Q: The target is a bacterial Fis family transcriptional regulator, and the binder is an antibody Fv.

Target sequence: MNTQTISLELPGDILLALNESEPDFKQRLKATLAMQLYKLQKLTIGKASQLAGMPRLEFETLLSENNISISNITEEDIDSDIQKLL

Starting design: VH: QVQLVQSGAEVKKPGSSVKVSCKASGGNFRKQLFHWVRQAPGQGLEWMGEILPATGNADYNQRFKGRVTITADESTSTAYMELSSLRSEDTAVYYCARLRFYRGFGSTNIWGQGTLVTVSS VL: DIVMTQTPLSLSVTPGQPASISCRSSQSLEDQIGNNRLHWYLQKPGQSPQLLIYEVSYRASGVPDRFSGSGSGTDFTLKISRVEAEDVGVYYCMQSLEDPPTFGQGTKLEIK

A model of the two together, with the target as the first chain:
Amino acid sequence: MNTQTISLELPGDILLALNESEPDFKQRLKATLAMQLYKLQKLTIGKASQLAGMPRLEFETLLSENNISISNITEEDIDSDIQKLL
Amino acid sequence: QVQLVQSGAEVKKPGSSVKVSCKASGGNFRKQLFHWVRQAPGQGLEWMGEILPATGNADYNQRFKGRVTITADESTSTAYMELSSLRSEDTAVYYCARLRFYRGFGSTNIWGQGTLVTVSS
Amino acid sequence: DIVMTQTPLSLSVTPGQPASISCRSSQSLEDQIGNNRLHWYLQKPGQSPQLLIYEVSYRASGVPDRFSGSGSGTDFTLKISRVEAEDVGVYYCMQSLEDPPTFGQGTKLEIK
Repeated sequence: MNTQTISLELPGDILLALNESEPDFKQRLKATLAMQLYKLQKLTIGKASQLAGMPRLEFETLLSENNISISNITEEDIDSDIQKLL
Repeated sequence: QVQLVQSGAEVKKPGSSVKVSCKASGGNFRKQLFHWVRQAPGQGLEWMGEILPATGNADYNQRFKGRVTITADESTSTAYMELSSLRSEDTAVYYCARLRFYRGFGSTNIWGQGTLVTVSS
Repeated sequence: DIVMTQTPLSLSVTPGQPASISCRSSQSLEDQIGNNRLHWYLQKPGQSPQLLIYEVSYRASGVPDRFSGSGSGTDFTLKISRVEAEDVGVYYCMQSLEDPPTFGQGTKLEIK
């Protein structure tokens, strides 16, 4: 498994305001990013669930809880829909 | 106050099918992931599969080799598990459950009361 | 499938004494962000399983603080600091790292 480390600097007062442990923050960060990238059609459901660190149906549950539509449209259909919006 | 209420006990013959229901009250049925777990008499717990009602997507333990079908009906807030080609070793208590275990998202642990299915000649 | 192995399979304890249950997995339960996907359930006689501990050490709502969990990787422990009569039943560890989720064989706890 190839992994890469990406480092971010965040304002310390924002981290204090969140009042979360580092592991909880990391889980939320990866889950939130995965949901957004799926919603924006940047990742397939499979890749987004991998990024979130969740089995697929657990990730689909998270999407549903956040009112993000889950689509079974093919990659070809997704590309066509994006072109129409552009 | 989320509750899961299951259908009553059943006695079945080998080769037949059984369909167990799990009615949810409270919470948002569409957004709840439902698990099915069974327990043979005097034995441990075995995960059978799960469904997300919002999509109808289900996932199954391959040990059942296509004998299990899990469905959900939004209009009645009821999830179903159907096990076909029953054998005597399928005698068990069958549970539905809503389970969630991710830090930062809380824990959820709601189980139905269990449904005894007895498979005998 | 990840195999979960519990020891002991049976435990008789005098009320007020501690108890300890071991759970070992056939592979590491640590996910990509360092969380171990190991949980503990109690099934009291005639009841459905109920969650005690999730992600190794976090007590579920309503679980007394005499229950604690520890461990990482492949080796995990549930401890009861002072066993009470209401603690009788079968204890299961369960992993949720990979599908299918799998349970240990169970540890039956009885009062002596």

Where does the antibody sit?

A: Mainly on two helical stretches of the target, around Pro23 to Ala31 and Leu57 to Glu65, and on nearby loops. Numbering is sequential along each chain. All structures and binding outcomes here are computed, not measured.

Q: Heavy Asn57, in CDR-H2, hydrogen-bonds to target Glu60. Tell me if p.Asn57Ile compromises binding.

A: Yes, predicted binding is compromised, so the starting design stays. The variant has no reliable pose to inspect, but an isoleucine side chain cannot make that hydrogen bond, which may be the cost.

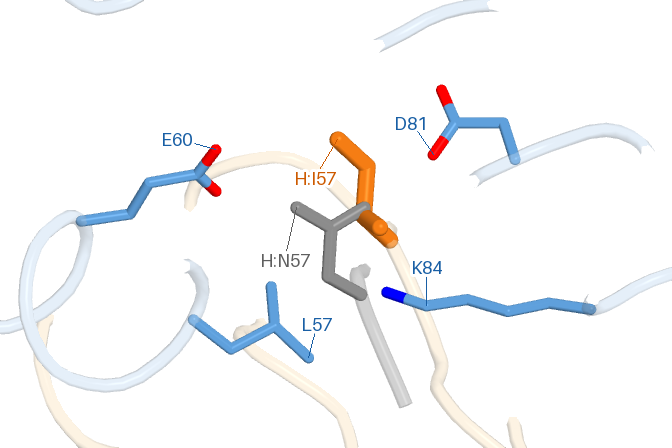
Heavy p.Asn57Ile, with the old side chain gray, the new one orange, and target Leu57, Glu60, Asp81 and Lys84 blue. These views use one predicted model apiece and draw its polar contacts as dashes; the text counts only contacts that most of the models share.

Q: Light Arg37, in CDR-L1, hydrogen-bonds to target Gln27. Describe the predicted binding consequence of p.Arg37Trp.

A: Decline. Arginine stays. The new contacts are uncertain, though a rigid, bulky ring plausibly substitutes poorly for a flexible hydrogen-bond donor.

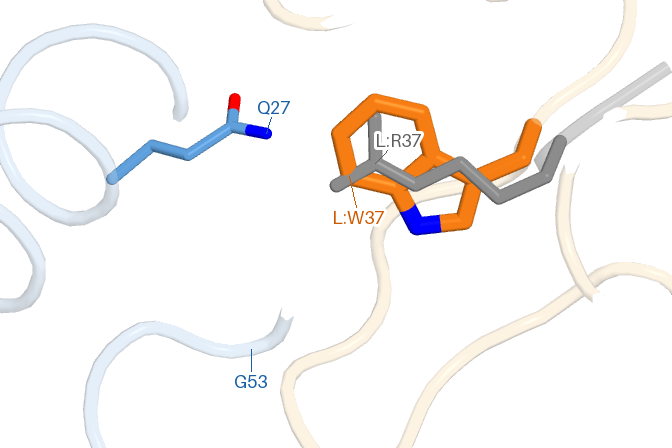
Light p.Arg37Trp with target Gln27 and Gly53.

Q: Light Gln32, in CDR-L1, hydrogen-bonds to the backbone of target Gln50. Would dropping p.Gln32His from the panel mean missing a better binder?

A: No, it is predicted to bind about the same and is not kept. Histidine gives up the hydrogen bond and rests against target Met1, perhaps an even trade.

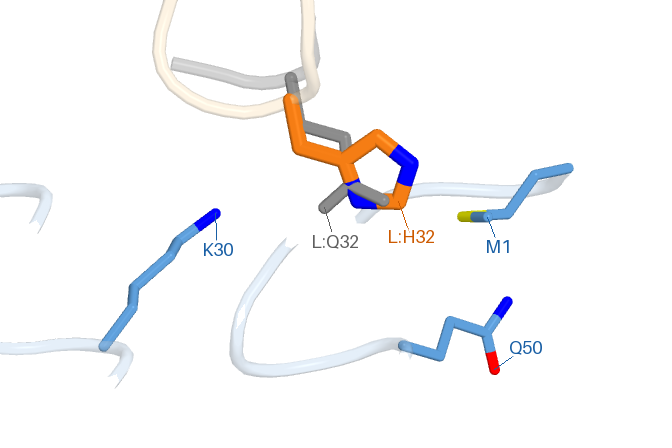
Light p.Gln32His with target Met1, Lys30 and Gln50.

Q: Heavy Tyr102, in CDR-H3, lies against target Met54 and Glu58. Quick question: does p.Tyr102Met make the antibody bind better?

A: No, modelled binding stays about the same, so tyrosine remains. Methionine touches target Gln27 and Met54, while target Glu58 gains a salt bridge with light Arg37 and is no longer close to the like charge of heavy Glu50. These shifts may offset losing the ring.

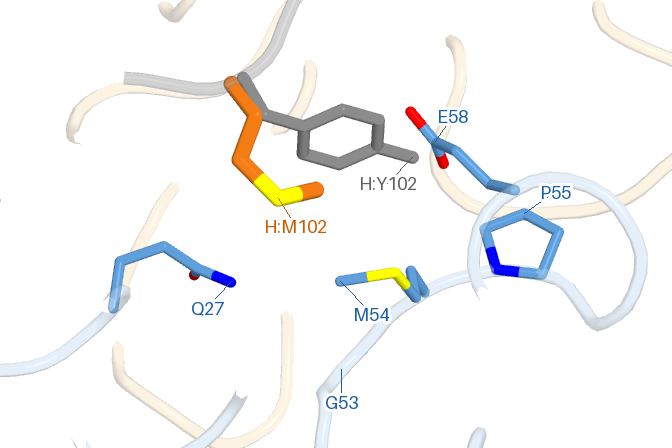
Heavy p.Tyr102Met with target Gln27, Met54 and Glu58.

Q: Heavy Gly104, in CDR-H3, makes a backbone hydrogen bond to target Arg28. Predict the consequence of p.Gly104Ala for target engagement.

A: Probably stronger engagement, and that prediction makes this the best design so far. Alanine keeps the bond, adds a backbone bond to target Gln27, and nestles against both residues. Its methyl group may fill a small gap and steady the loop.

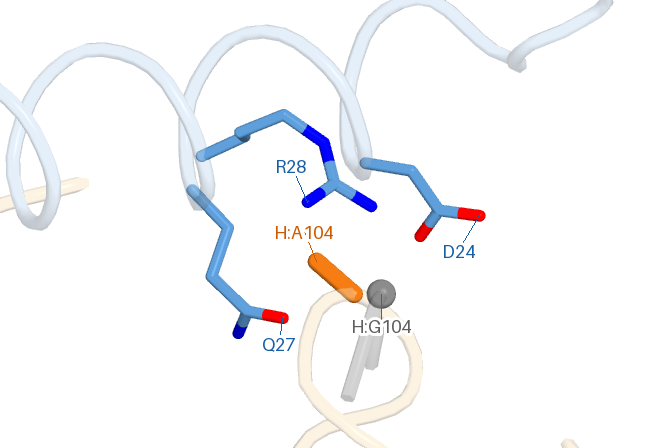
Heavy p.Gly104Ala with target Asp24, Gln27 and Arg28.

Q: Heavy Asp59, in CDR-H2, touches target Leu57. Judge p.Asp59Ile: does binding drop?

A: No, predicted binding holds steady against the best design so far, and aspartate stays. Isoleucine touches the same leucine, so making this contact more hydrophobic seems to offer little.

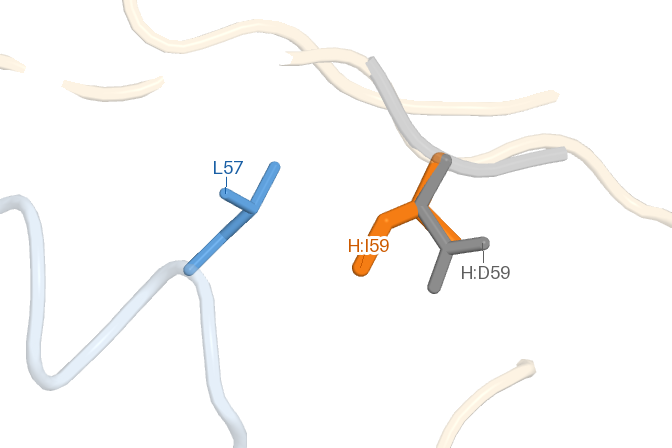
Heavy p.Asp59Ile with target Leu57.

Q: Heavy Leu33, in CDR-H1, sits against target Leu57 and Glu58. Tell me if p.Leu33Tyr compromises binding.

A: Yes, the predicted loss is large, and leucine stays. The variant cannot be placed with confidence. Tyrosine may simply be too big for the space against this helix.

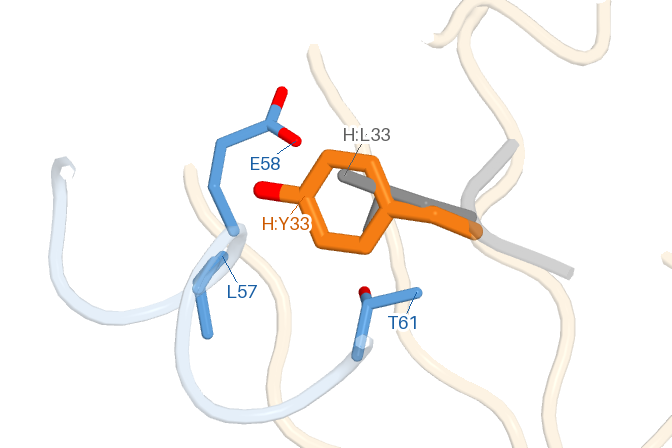
Heavy p.Leu33Tyr with target Leu57, Glu58 and Thr61.

Q: Light Glu55, in CDR-L2, only grazes target Gln27. What is the predicted binding consequence of p.Glu55Arg?

A: Improvement. The mutation joins heavy Ala104 in the best design so far. Arginine forms a salt bridge with target Asp24, so the charge reversal likely suits this acidic spot. Elsewhere, light Arg37 gains a hydrogen bond to the backbone of target Gly53, while heavy Ala104 loses its bond to target Gln27 and light Gln32 its bond to target Gln50.

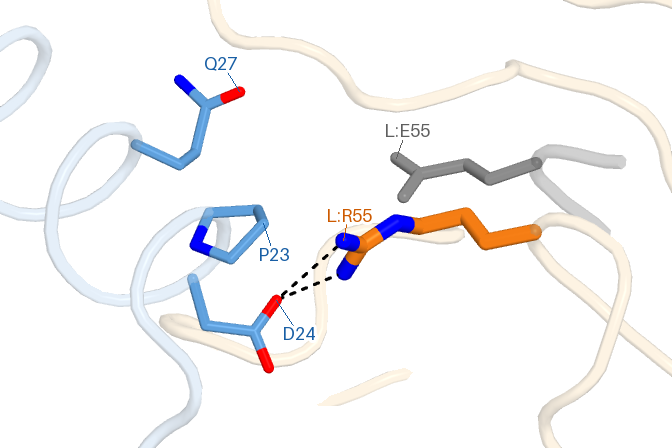
Light p.Glu55Arg with target Pro23, Asp24 and Gln27.

Q: Heavy Leu33 now touches target Leu57, Glu58 and Thr61, and heavy Glu50, in CDR-H2, touches that same Leu57. Would dropping the pair p.Leu33Ile and p.Glu50Lys mean missing a better binder?

A: No, drop it; predicted binding declines sharply. Both positions keep their partners, so their own contacts don't explain it. Heavy Tyr102 loses a hydrogen bond it has by now formed with target Glu58, and heavy Phe105 leaves target Met54. That suggests a wider disturbance, which cannot be pinned on either mutation alone.

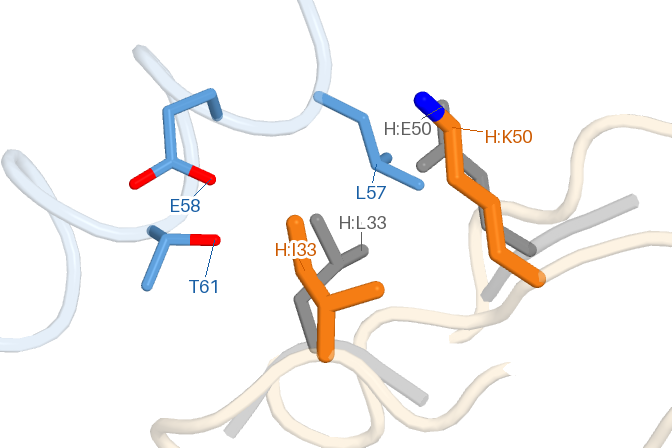
Heavy p.Leu33Ile and p.Glu50Lys with target Leu57, Glu58 and Thr61.

Q: Light Asn35, in CDR-L1, just brushes target Pro23 and Gln27, and light Asp99, in CDR-L3, hardly reaches target Pro55. Do p.Asn35Ile and p.Asp99Tyr together make the antibody bind better?

A: Yes, computed binding goes up, and both are carried forward. Isoleucine settles against target Pro23 and Gln27, and tyrosine against target Pro55. Prolines offer nonpolar surfaces that probably suit less polar neighbours, though this trial cannot divide the credit.

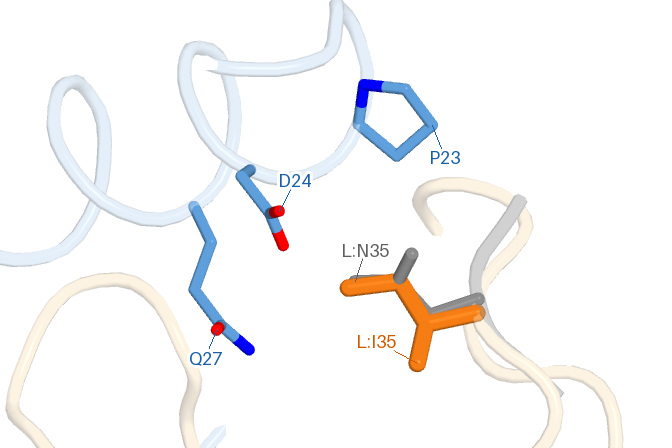
Light p.Asn35Ile with target Pro23, Asp24 and Gln27.

Q: Heavy Arg103, in CDR-H3, forms a salt bridge with target Asp24, which light Tyr58, in CDR-L2, only skims. Predict the consequence of heavy p.Arg103Tyr with light p.Tyr58Gln.

A: Weaker engagement is expected, so neither is kept. The new tyrosine lies against target Gln27, Met54 and Leu62, the glutamine has no lasting contact, and heavy Ala104 loses its hold on target Arg28. The missing salt bridge and an apparently shifted loop may be responsible, but neither mutation is tested alone.

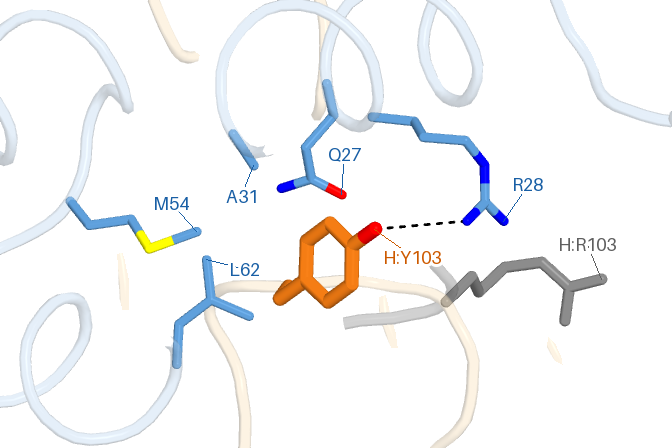
Heavy p.Arg103Tyr, with the old binder overlaid on the new pose, beside target Gln27, Arg28, Met54 and Leu62.

Q: In CDR-H3, heavy Arg100 forms a salt bridge with target Glu65, and heavy Phe105 contacts target Gln27, Arg28, Ala31, Met54 and Leu62. Judge p.Arg100Met with p.Phe105Met: does binding drop?

A: Yes, it drops steeply in the prediction, and both are set aside. Heavy Met100 touches target Thr61 and Glu65 but has no charge to pair, and heavy Met105 finds no stable partner. Losing a salt bridge and an aromatic anchor together probably explains the fall.

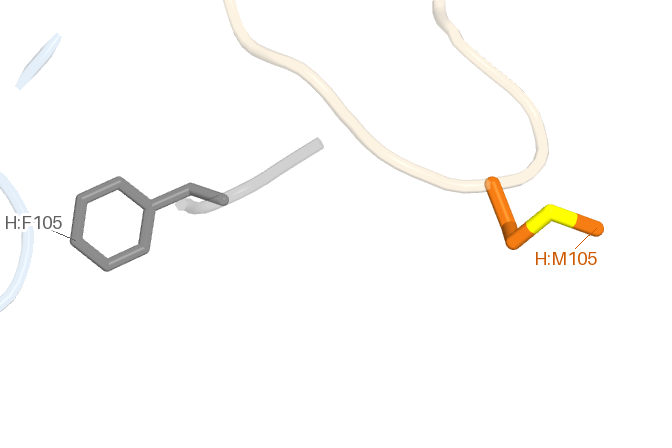
Heavy p.Phe105Met, with the old binder overlaid on the new pose and no target residue near enough to draw.

Q: Heavy Tyr102 now touches target Gln27, Met54 and Glu58, hydrogen-bonding to the last. Light Pro101, in CDR-L3, has no consistent target contact. Tell me if heavy p.Tyr102Ile with light p.Pro101Lys compromises binding.

A: Yes, predicted binding is severely compromised, and neither is kept. Isoleucine still meets target Met54 and Glu58 but lacks the hydrogen bond, and lysine finds no regular partner on the target. Heavy Leu33, Arg103 and Phe105 also lose some packing. The lost bond could matter, as could a change in loop shape without proline.

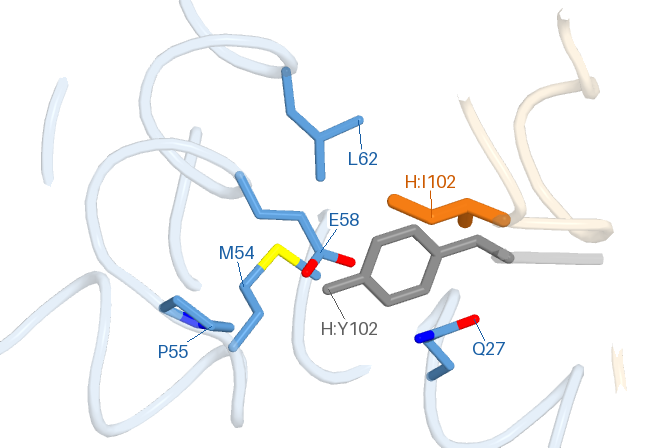
Heavy p.Tyr102Ile with target Gln27, Met54 and Glu58.

Q: Light Tyr99 rests on target Pro55. Would dropping p.Tyr99Ser mean missing a better binder?

A: No, it is modelled to bind about the same, so tyrosine stays. Serine loses the proline contact, while light Arg37 gains a salt bridge with target Glu58, possibly compensating. The ring seems dispensable, so the earlier paired gain may owe more to light Ile35 or to removing light Asp99.

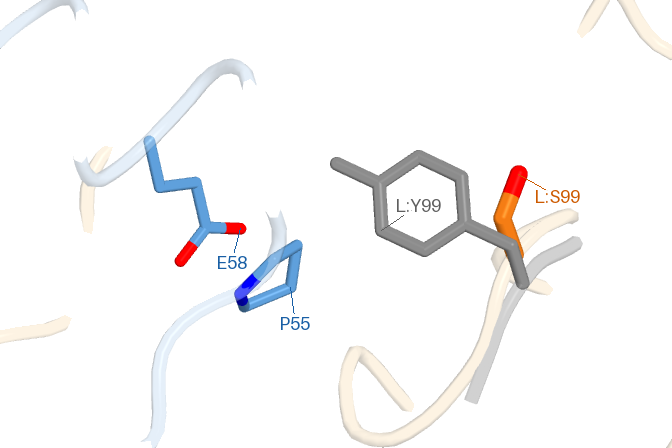
Light p.Tyr99Ser with target Pro55 and Glu58.

Q: Heavy Tyr102 still touches target Gln27 and Met54 and hydrogen-bonds to target Glu58. Does p.Tyr102Trp make the antibody bind better?

A: No, it is predicted to bind worse and is not kept. Tryptophan contacts target Met54, Glu58 and Leu62 without the hydrogen bond, and heavy Phe105 comes away from target Gln27 and Met54. Since methionine is tolerated here in the starting design, crowding may matter more than the missing hydroxyl.

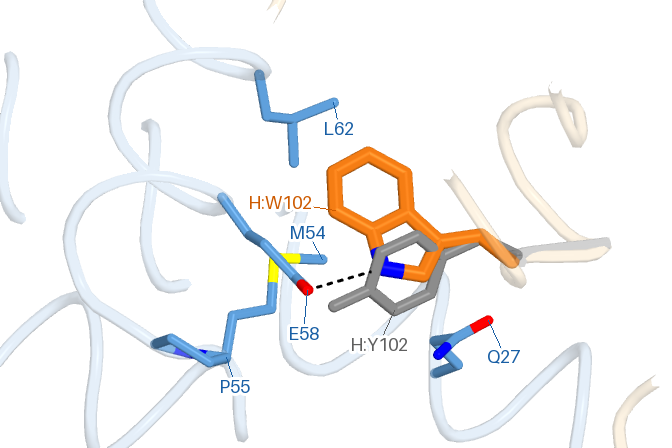
Heavy p.Tyr102Trp with target Gln27, Met54, Glu58 and Leu62.

Q: Which design is best overall?

A: The one carrying heavy p.Gly104Ala and light p.Asn35Ile, p.Glu55Arg and p.Asp99Tyr. It is predicted to bind far better than the start, with moderate confidence in the modelled interface.

Final design: VH: QVQLVQSGAEVKKPGSSVKVSCKASGGNFRKQLFHWVRQAPGQGLEWMGEILPATGNADYNQRFKGRVTITADESTSTAYMELSSLRSEDTAVYYCARLRFYRAFGSTNIWGQGTLVTVSS VL: DIVMTQTPLSLSVTPGQPASISCRSSQSLEDQIGINRLHWYLQKPGQSPQLLIYRVSYRASGVPDRFSGSGSGTDFTLKISRVEAEDVGVYYCMQSLEYPPTFGQGTKLEIK

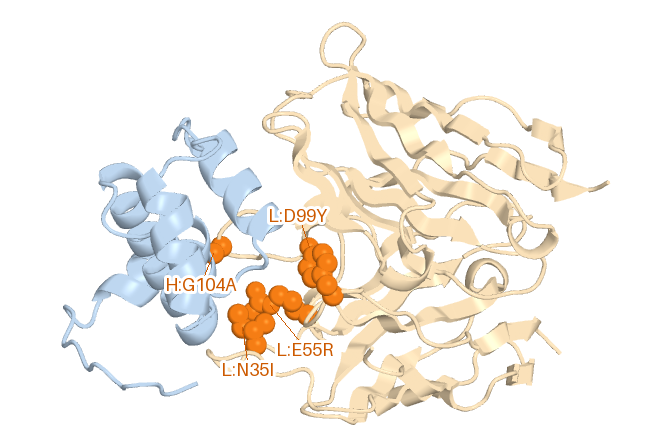
The whole final complex, with the target pale blue, the binder pale orange, and side chains that differ from the start as orange spheres.

Q: What does this target want from a binder?

A: The predictions favor positive charges facing its acidic residues: light Arg55 and heavy Arg103 at target Asp24, and heavy Arg100 at target Glu65. They favor aromatic heavy Phe105 against target Ala31, Met54 and Leu62, a small alanine at heavy 104, and tyrosine at heavy 102, although methionine serves in the starting design. Compact hydrophobic side chains suit heavy 33, against target Leu57, and light 35, against target Pro23, while heavy Asn57 and light Arg37 supply hydrogen bonds. Support for heavy Arg100, Arg103 and Phe105 and light Ile35 comes from paired mutations, so it is less certain.

Heavy 59 and light 32 and 99 tolerate some change. The predictions argue against bulkier rings at heavy 33, heavy 102 and light 37, against isoleucine at heavy 57, and against the pairs that put lysine at heavy 50 or light 101.